Shaping a nanobody against an ArsR family transcriptional regulator

An isoleucine at the end of a helix, with polar neighbours on either side, is the most distinctive residue of this site on an ArsR family transcriptional regulator from the FCB group. The binder was a 124-residue nanobody. All structures and outcomes here came from a structural model and, though plausible, have not been verified by experiment.

Target sequence, possibly one domain of the protein: MNNSIIEEYKLHANLMKALSHTTRLFIVNELAITPRCVNDLTKMVDVDISTMSKHLSILKNADIVCGKKQGNKIYYELKMKCVLDFFNCANKIIKTK

Starting nanobody, numbered sequentially rather than by an antibody scheme: EVQLVESGGGLVQPGGSLRLSCAASGRSFYNYRIGWYRQAPGKGRELVAGILGFNGYTGYADSVKGRFTISRDNAKNTLYLQMNSLRPEDTAVYYCAFHSYDKNYGSDEDYKYWGQGTLVTVSS

This is the structural model for those sequences.
């Protein structure tokens, strides 16, 4: 593999690592419906704020979510909406009737 | 082509209940984000509740959480909104909408399918 192909695979591998956690998949599903702040998400998952902030940072660094300041809070929203298309496709195969 | 027909709106007293229906034709719910939106007079359109077609995940606006329940019947290709403990501030035209998962960033409005709306009035 040449270096440009390896760099692309590294980017894709990092994306998959960011999605490889049930809590982060929950966050993606919630943010697909509506933006949420860290406190909202923490209440829904019942984890501490520092744990939730780490999950959001992992998703943000992978460009899956973005944060926008609204008043004195940061609201997160789904940036990479096409992640849902991947799971839609996967479910059609995995859940074959 | 998707067609959406909302029904179930009407006049109801505060504390009452209504159930809205949205019949869809042309497409399965599976491939869409689907939801209920509302628009009060002089205000913008806001999300009320949504459901992801492929896995049934539901989400709610804070203003309706605990009072409203979104659901679907895949066999009838119909979306429902059960509205309980209704308040005057819930008065609005309610719309159902479908939105493709693959719609990216620049043209979300161009890929949504909307119904005609059904009026809900919560008053004495």
């Amino acid at each position: 593999m040449n270096n440009s192909i390896i760099e692309e695979y590294k980017l894709h591998a990092n994306l998959m690592k960011a999605l490889s956690h049930t809590t982060r998949l929950f966050i993606v599903n919630e943010l697909a419906i509506t933006p949420r702040c860290v406190n909202d998400l923490t209440k829904m998952v019942d984890v501490d704020i520092s744990t939730m902030s780490k999950h959001l940072s992992i998703l943000k660094n992978a460009d899956i979510v973005c944060g926008k300041k609204q008043g004195n809070k940061i609201y997160y929203e789904l940036k990479m909406k096409c992640v849902l298309d991947f799971f839609n496709c996967a479910n059609k195969i995995i859940k074959t009737k | 082509e998707v067609q959406l027909v909302e029904s179930g709106g009407g006049l109801v007293q505060p504390g009452g209940s209504l159930r809205l229906s949205c019949a869809a034709s042309g497409r399965s719910f599976y491939n869409y984000r689907i939801g209920w939106y509302r628009q009060a007079p002089g205000k913008g359109r806001e999300l009320v509740a949504g459901i992801l077609g492929f896995n049934g995940y539901t989400g709610y606006a804070d203003s309706v959480k605990g009072r409203f329940t979104i659901s679907r019947d895949n066999a009838k290709n119909t979306l429902y909104l059960q509205m309980n403990s209704l308040r005057p501030e819930d008065t609005a035209v309610y719309y159902c909408a479908f939105h493709s998962y693959d719609k990216n960033y620049g043209s979300d409005e161009d890929y949504k399918y909307w119904g005609q709306g059904t009026l809900v009035t919560v008053s004495s």

That isoleucine, I33, shared its helix with F26, N29, E30 and A32, and a loop carrying T34 and R36 followed. A second helical stretch supplied K81, C82, L84, D85, F87, N88 and N91. At the start, the nanobody's CDR2 spanned both stretches, CDR1 and CDR3 reached the second, and the framework met I33 and the loop. Mutated positions below are always the binder's.

Round 1. L to R at position 52 in CDR2, with D to G at position 102 in CDR3, made predicted binding weaker than for the starting design. L52 had packed against the target's N29, A32 and I33, while D102 only grazed its D85. The variant could not be placed with confidence. A charged side chain probably suited the nonpolar A32 and I33 poorly, although the two mutations were not separated.

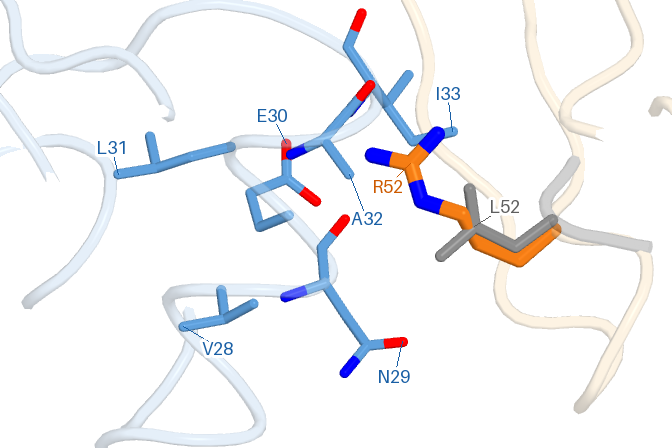
L to R at position 52, overlaid on the earlier pose near N29, A32 and I33, with the old side chain gray, the new one orange and target residues blue. Each close-up shows one of several predicted models, with close polar atoms joined by dashes; only those that persist from model to model count as bonds in the text.

Round 2. F to Y at position 54 in CDR2 scored above the starting design and became the current lead. The ring kept its packing against the target's L84, F87 and N88, added a contact with N91, and gained a hydrogen bond to N29. The hydroxyl apparently let one side chain tie the two helical stretches together without giving up any hydrophobic surface.

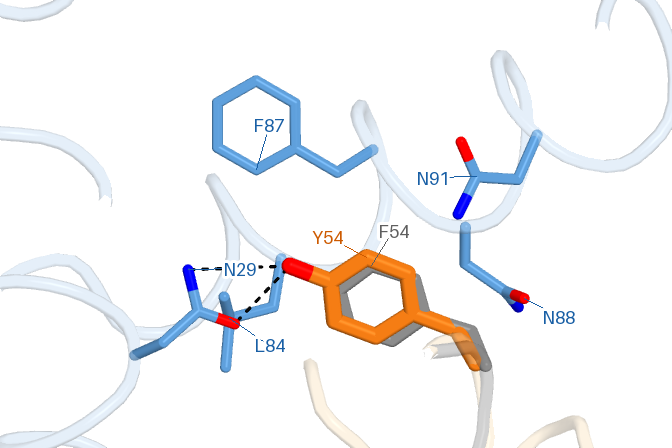
F to Y at position 54, with target N29, L84, F87, N88 and N91.

Round 3. Y to R at position 30, L to N at 52, N to R at 55 and Y to R at 57 together scored far below the current lead. In CDR1, Y30 had rested on the target's N88 and K92. In CDR2, N55 and Y57 had hydrogen-bonded to its N29 and E30 respectively, and Y57 also covered F26 and I33. No reliable pose emerged, plausibly because so much packing surface was exchanged for polar and charged groups at once.

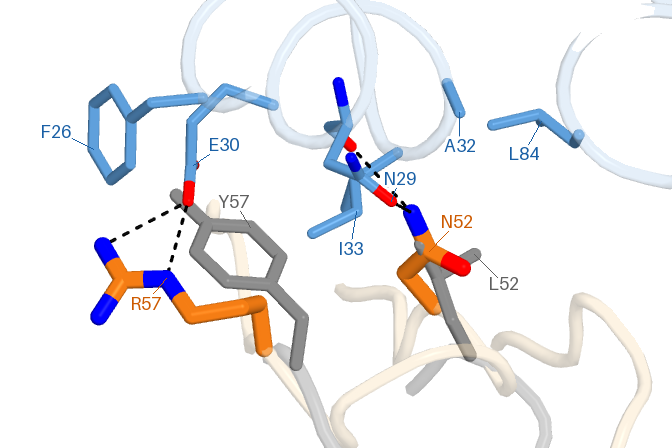
Y to R at position 57 and L to N at 52, with target F26, N29, E30, A32 and I33.

Round 4. With R to L at position 33 in CDR1, predicted binding was stronger, and the mutation was carried forward. The arginine had packed on the target's K81 and L84, putting its positive charge beside that of the lysine. The leucine packed on the target's I33 instead. The pose shifted: binder Y32 took up contact with L84, while Y101 left it, Y30 left K92, and N31 lost its hydrogen bond to N88. Relief of charge repulsion and a new nonpolar contact seem to have outweighed those losses.

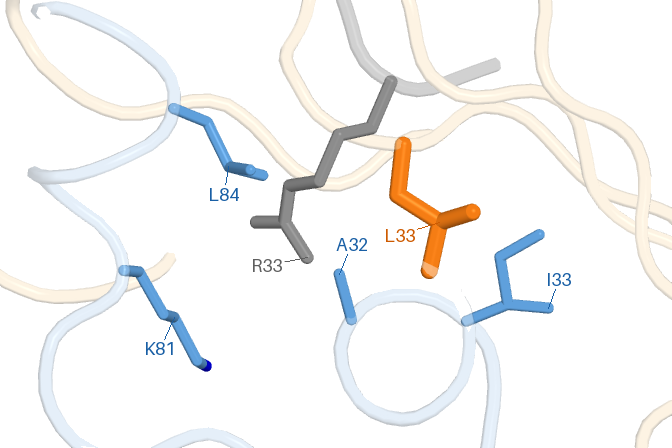
R to L at position 33, with target A32, I33, K81 and L84.

Round 5. G to I at position 59 in CDR2 and G to K at 106 in CDR3 left the nanobody far less likely to bind, by the model, than the current lead. G59 had just brushed the target's I33, and G106 had no lasting contact. The model found no dependable pose. I would suspect crowding at 59, where a branched side chain had to fit close to the target, but the lysine may have contributed.

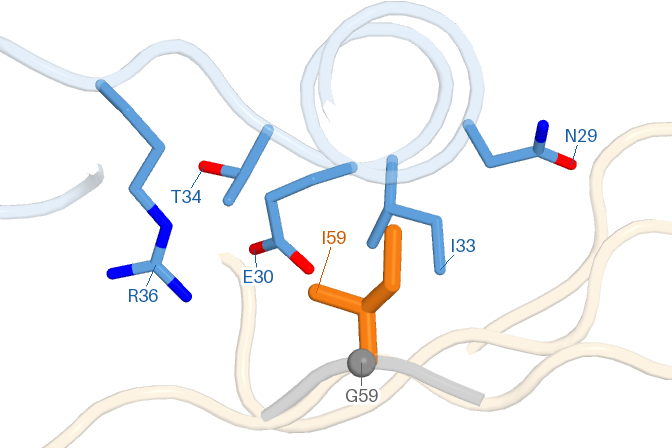
G to I at position 59, overlaid on the earlier pose near target E30, I33 and T34.

Round 6. D to N at position 110 in CDR3 underperformed the current lead in silico. The aspartate had formed a salt bridge with the target's K81, whereas the asparagine held no consistent contact. Extra packing of binder Y54 on the target's N29 did not compensate. Since the two side chains are nearly the same shape, the negative charge was most likely what mattered.

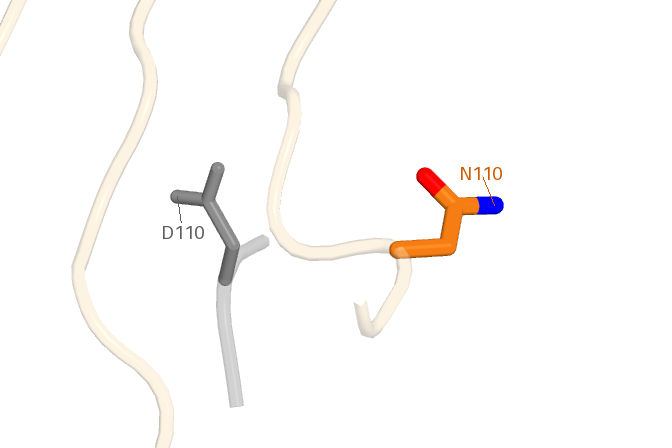
D to N at position 110, with the old binder overlaid on the new pose and no target residue near enough to draw.

Round 7. Predicted binding was much weaker after G to S at position 50, L to I at 52, Y to L at 57 and S to D at 107. Binder G50 had lightly touched the target's I33, and S107 had no regular partner. Leucine at 57 could not reproduce the tyrosine's hydrogen bond to the target's E30, and isoleucine moved the branch point at 52 toward the backbone. Either could have hurt, but the pose was too uncertain to say.

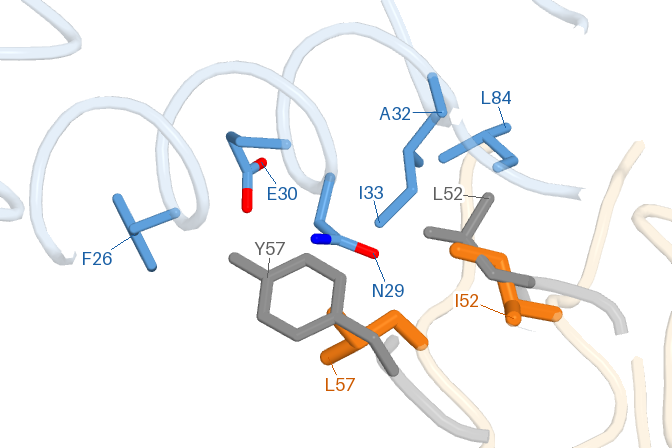
Y to L at position 57 and L to I at 52, with target F26, N29, E30, A32 and I33.

Round 8. L to T at position 52, on its own, scored far below the current lead. The leucine's fit against the target's N29, A32 and I33 gave way to no trustworthy pose at all. Threonine is shorter, more polar and branched next to the backbone, so it probably could not fill the same space. This singled out L52 as an anchor, and made its loss a sensible suspect in rounds 1, 3 and 7.

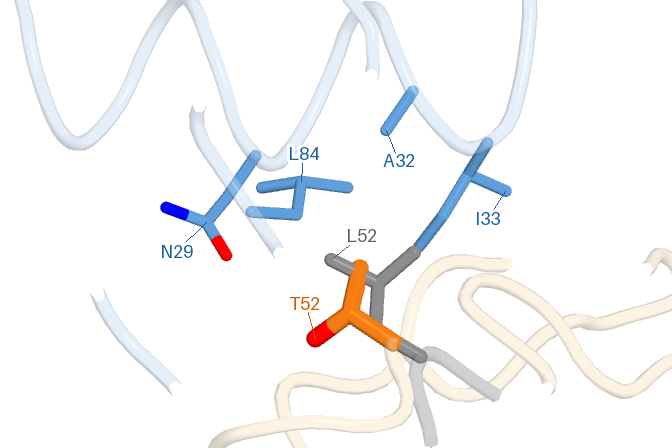
L to T at position 52, with target N29, A32, I33 and L84.

Round 9. The combination of L to Y at position 52, Y to F at 54, G to Y at 59 and G to H at 106 underperformed the current lead by a wide margin in silico. No convincing pose remained. Phenylalanine at 54 lacked the hydroxyl for the target's N29, but the starting design had docked without it. More likely the rings at 52 and 59 overfilled the space around the target's I33.

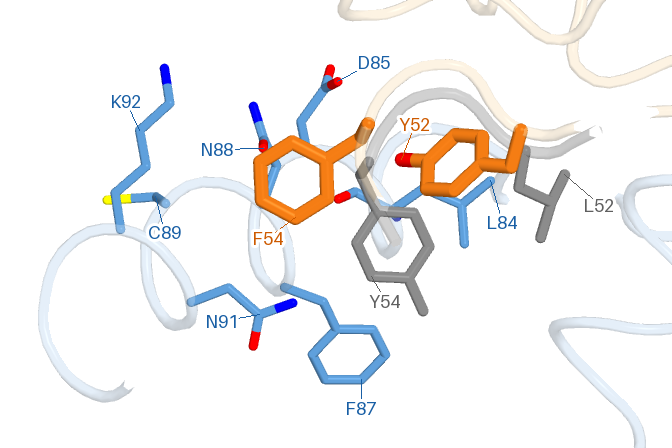
Y to F at position 54 and L to Y at 52, overlaid on the earlier pose, with target L84, F87, N88 and N91.

Round 10. G to L at position 59 plus D to S at 110 gave much weaker predicted binding. Serine could not keep the salt bridge to the target's K81, and leucine added bulk beside its I33. The model no longer settled on a pose. Losing the charge in round 6 had cost less, which again cast suspicion on position 59, though serine need not behave like asparagine.

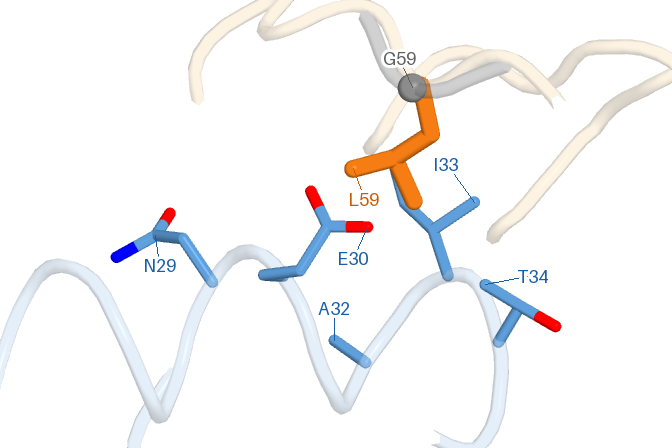
G to L at position 59, overlaid on the earlier pose near target E30, A32, I33 and T34.

Round 11. G to P at position 106 outperformed the current lead in silico and replaced it. Neither residue made steady contact with the target, so the contacts offered no explanation. Proline restricts a backbone that glycine leaves flexible, and it may have helped hold CDR3 in a suitable shape.

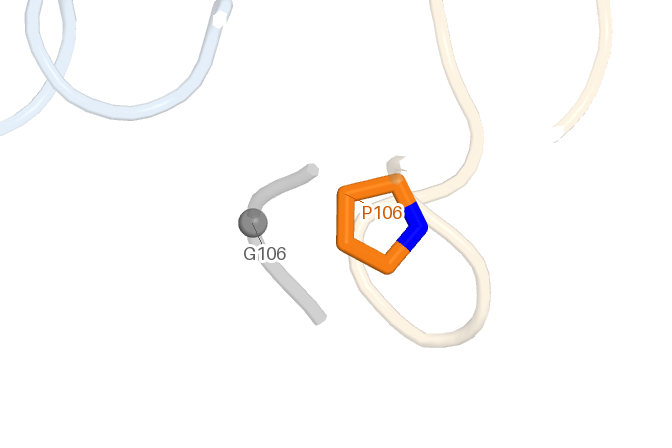
G to P at position 106, with the old binder overlaid on the new pose and no target residue within drawing range.

Round 12. G to T at position 53 in CDR2 and E to P at 109 in CDR3 made the design more likely to bind, by the model, and both were kept. Neither position engaged the target consistently before or after, but binder Y57 gained packing against the target's E30. Stiffer loops are a possible reason, and neither mutation could be credited alone.

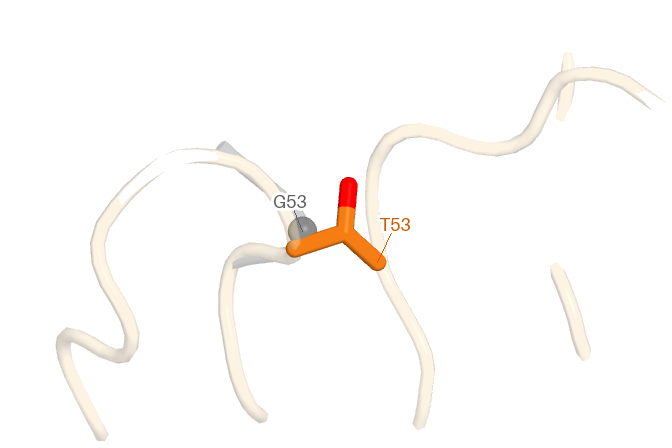
G to T at position 53, with no target residue close enough to show.

Round 13. Y to M at position 32, L to I at 33, G to E at 59 and Y to V at 101 scored well below the current lead, a large drop. Both binder tyrosines had packed on the target's K81, and Y101 also lay on C82 and hydrogen-bonded to D85. Binder L33 had contacted the target's I33, while G59 skimmed I33 and E30. The variant had no credible pose. Removing two rings and placing an acid near E30 were both plausible causes.

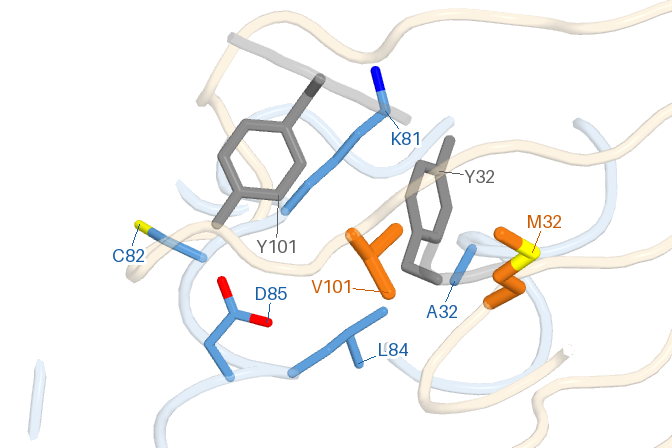
Y to V at position 101 and Y to M at 32, overlaid on the earlier pose, with target K81, C82, L84 and D85.

Round 14. Y to S at position 54 weakened predicted binding relative to the current lead. Serine still touched the target's L84 and N88, but lost the packing on F87 and the hydrogen bond to N29. Read alongside round 2, this suggested that a hydroxyl helped here when a ring carried it far enough and supplied packing of its own.

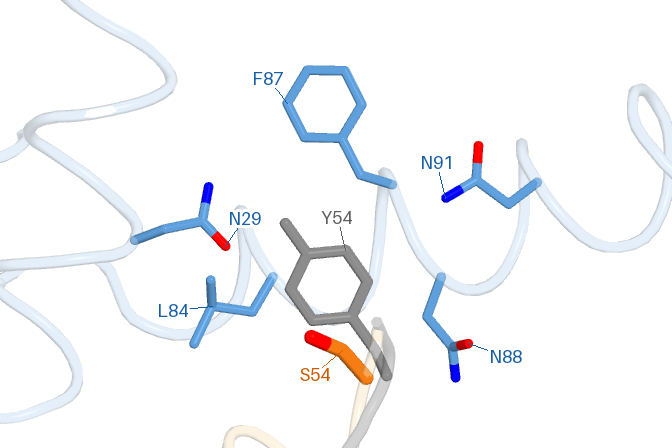
Y to S at position 54, with target N29, L84, F87, N88 and N91.

Round 15. G to A at position 50 with Y to R at 57 was less likely to bind than the current lead, by the model. The alanine, like the glycine, only grazed the target's I33. The arginine packed on the target's F26, E30 and I33 and formed a salt bridge with E30, but lost contact with N29. Elsewhere, binder Y30 lost a hydrogen bond to D85, and the framework's Y60 and D62 both let go of R36. One new salt bridge apparently did not pay for the contacts lost around it.

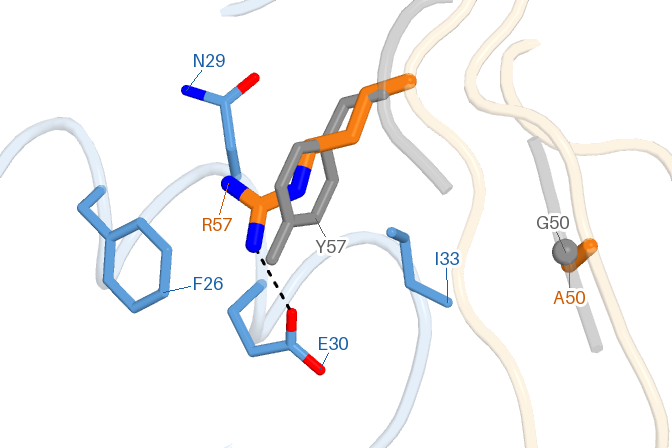
Y to R at position 57 and G to A at 50, with target F26, N29, E30 and I33.

Round 16. Y to G at position 30, Y to H at 57, H to I at 99 and K to R at 103 strengthened predicted binding, and all four entered the current lead. The smaller H57 ring kept the hydrogen bond to the target's E30 and the packing on F26 and N29, though not on E30 or I33. R103 preserved the lysine's salt bridge with the target's D85, G30 gave up the tyrosine's contacts with D85, and position 99 remained without a steady partner. Binder Y101 gained a hydrogen bond to the backbone of C82. CDR3 may have seated better, but no single mutation could claim the gain.

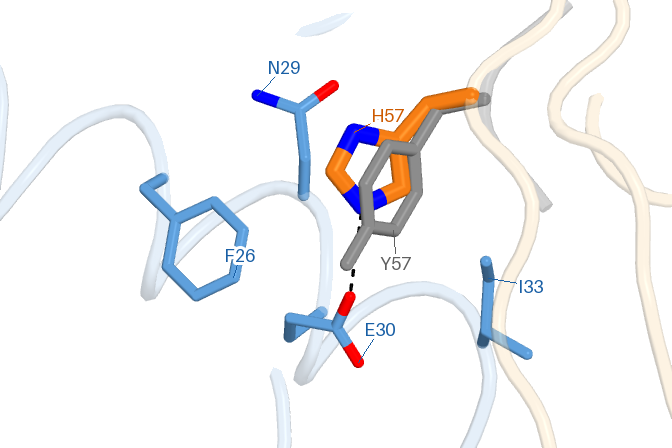
Y to H at position 57, with target F26, N29, E30 and I33.

Round 17. N to S at position 104 in CDR3 scored level with the current lead and was not kept. Neither small polar side chain made a persistent contact with the target, so there was probably little to gain or lose.

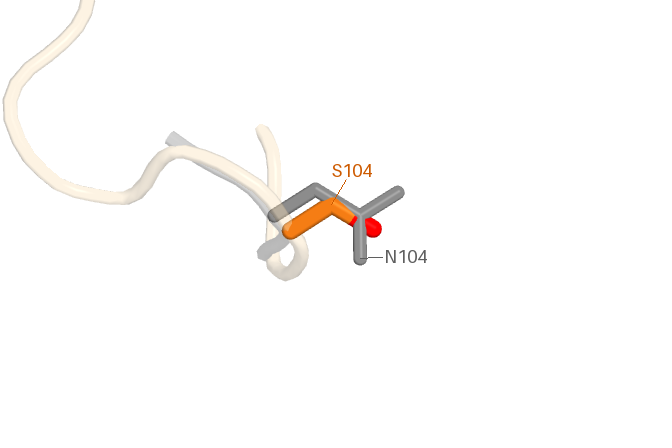
N to S at position 104, with no target residue near enough to draw.

Round 18. F to S at position 29 in CDR1 and S to T at 100 in CDR3 left predicted binding essentially unchanged, and the current lead stayed. Both positions lacked steady target contacts before and after, which may explain why even the loss of a ring was tolerated.

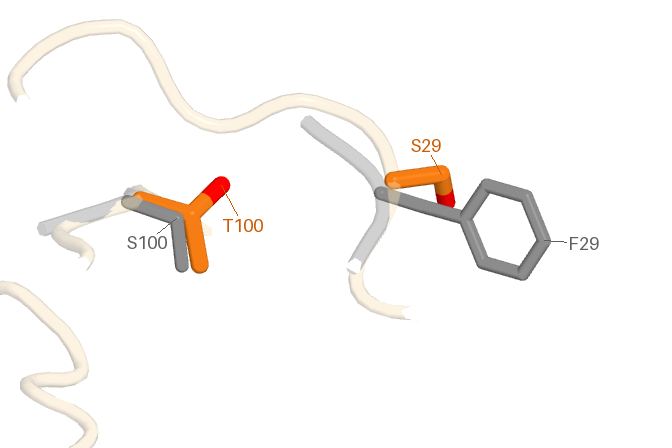
F to S at position 29 and S to T at 100, with no target residue within drawing range.

Round 19. L to Y at position 33, L to G at 52, Y to S at 101 and D to N at 110 underperformed the current lead heavily in silico. The two leucines had packed on the target's I33, Y101 had engaged its K81, C82 and D85, and D110 had paired with K81. The model could not place the variant reliably, as might be expected when both sides of the interface were disturbed together.

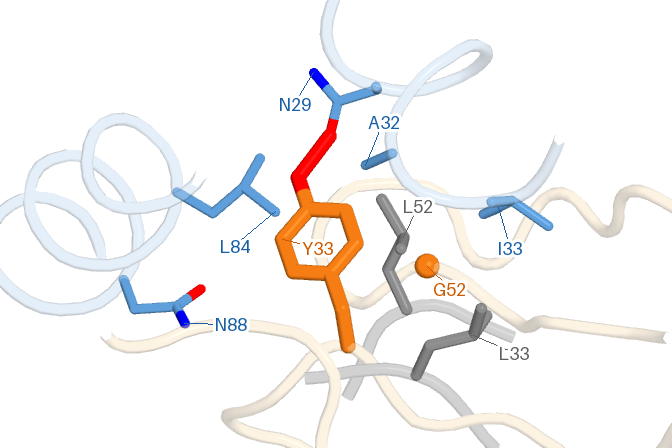
L to Y at position 33 and L to G at 52, with target N29, A32, I33, L84 and N88.

The best design was the lead from round 16, which carried the mutations of rounds 2, 4, 11, 12 and 16. It scored far above the start, and its predicted interface was confident.

Final nanobody: EVQLVESGGGLVQPGGSLRLSCAASGRSFGNYLIGWYRQAPGKGRELVAGILTYNGHTGYADSVKGRFTISRDNAKNTLYLQMNSLRPEDTAVYYCAFISYDRNYPSDPDYKYWGQGTLVTVSS

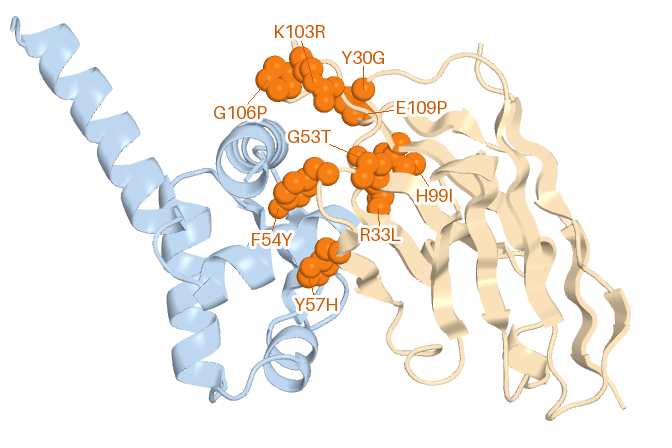
The final complex, with the target pale blue, the binder pale orange and side chains that differ from the start as orange spheres.

For this target, the predictions favor nonpolar side chains around I33: leucine at binder positions 52 and 33, supported by the framework's L47, which also meets T34. They favor tyrosine at 54, whose ring lies on the target's L84, F87 and N88 while it hydrogen-bonds to N29, a partner shared with binder N55. At 57, a hydrogen-bonding ring, histidine or tyrosine, suits the target's F26, N29 and E30. Around the target's K81 and D85, the model prefers complementary charges, an acid at 110 and a base at 103, alongside the packing of binder Y32 and Y101. Proline at 106 helps in silico without a steady contact.

The predictions argue against a positive charge at binder position 33 beside the target's K81, a neutral residue at 110, a small one at 54, and any of the tested replacements for L52, although only threonine was tried alone. Position 59 is probably best left as glycine, since every variant that enlarged it lost its pose, always in company with other mutations.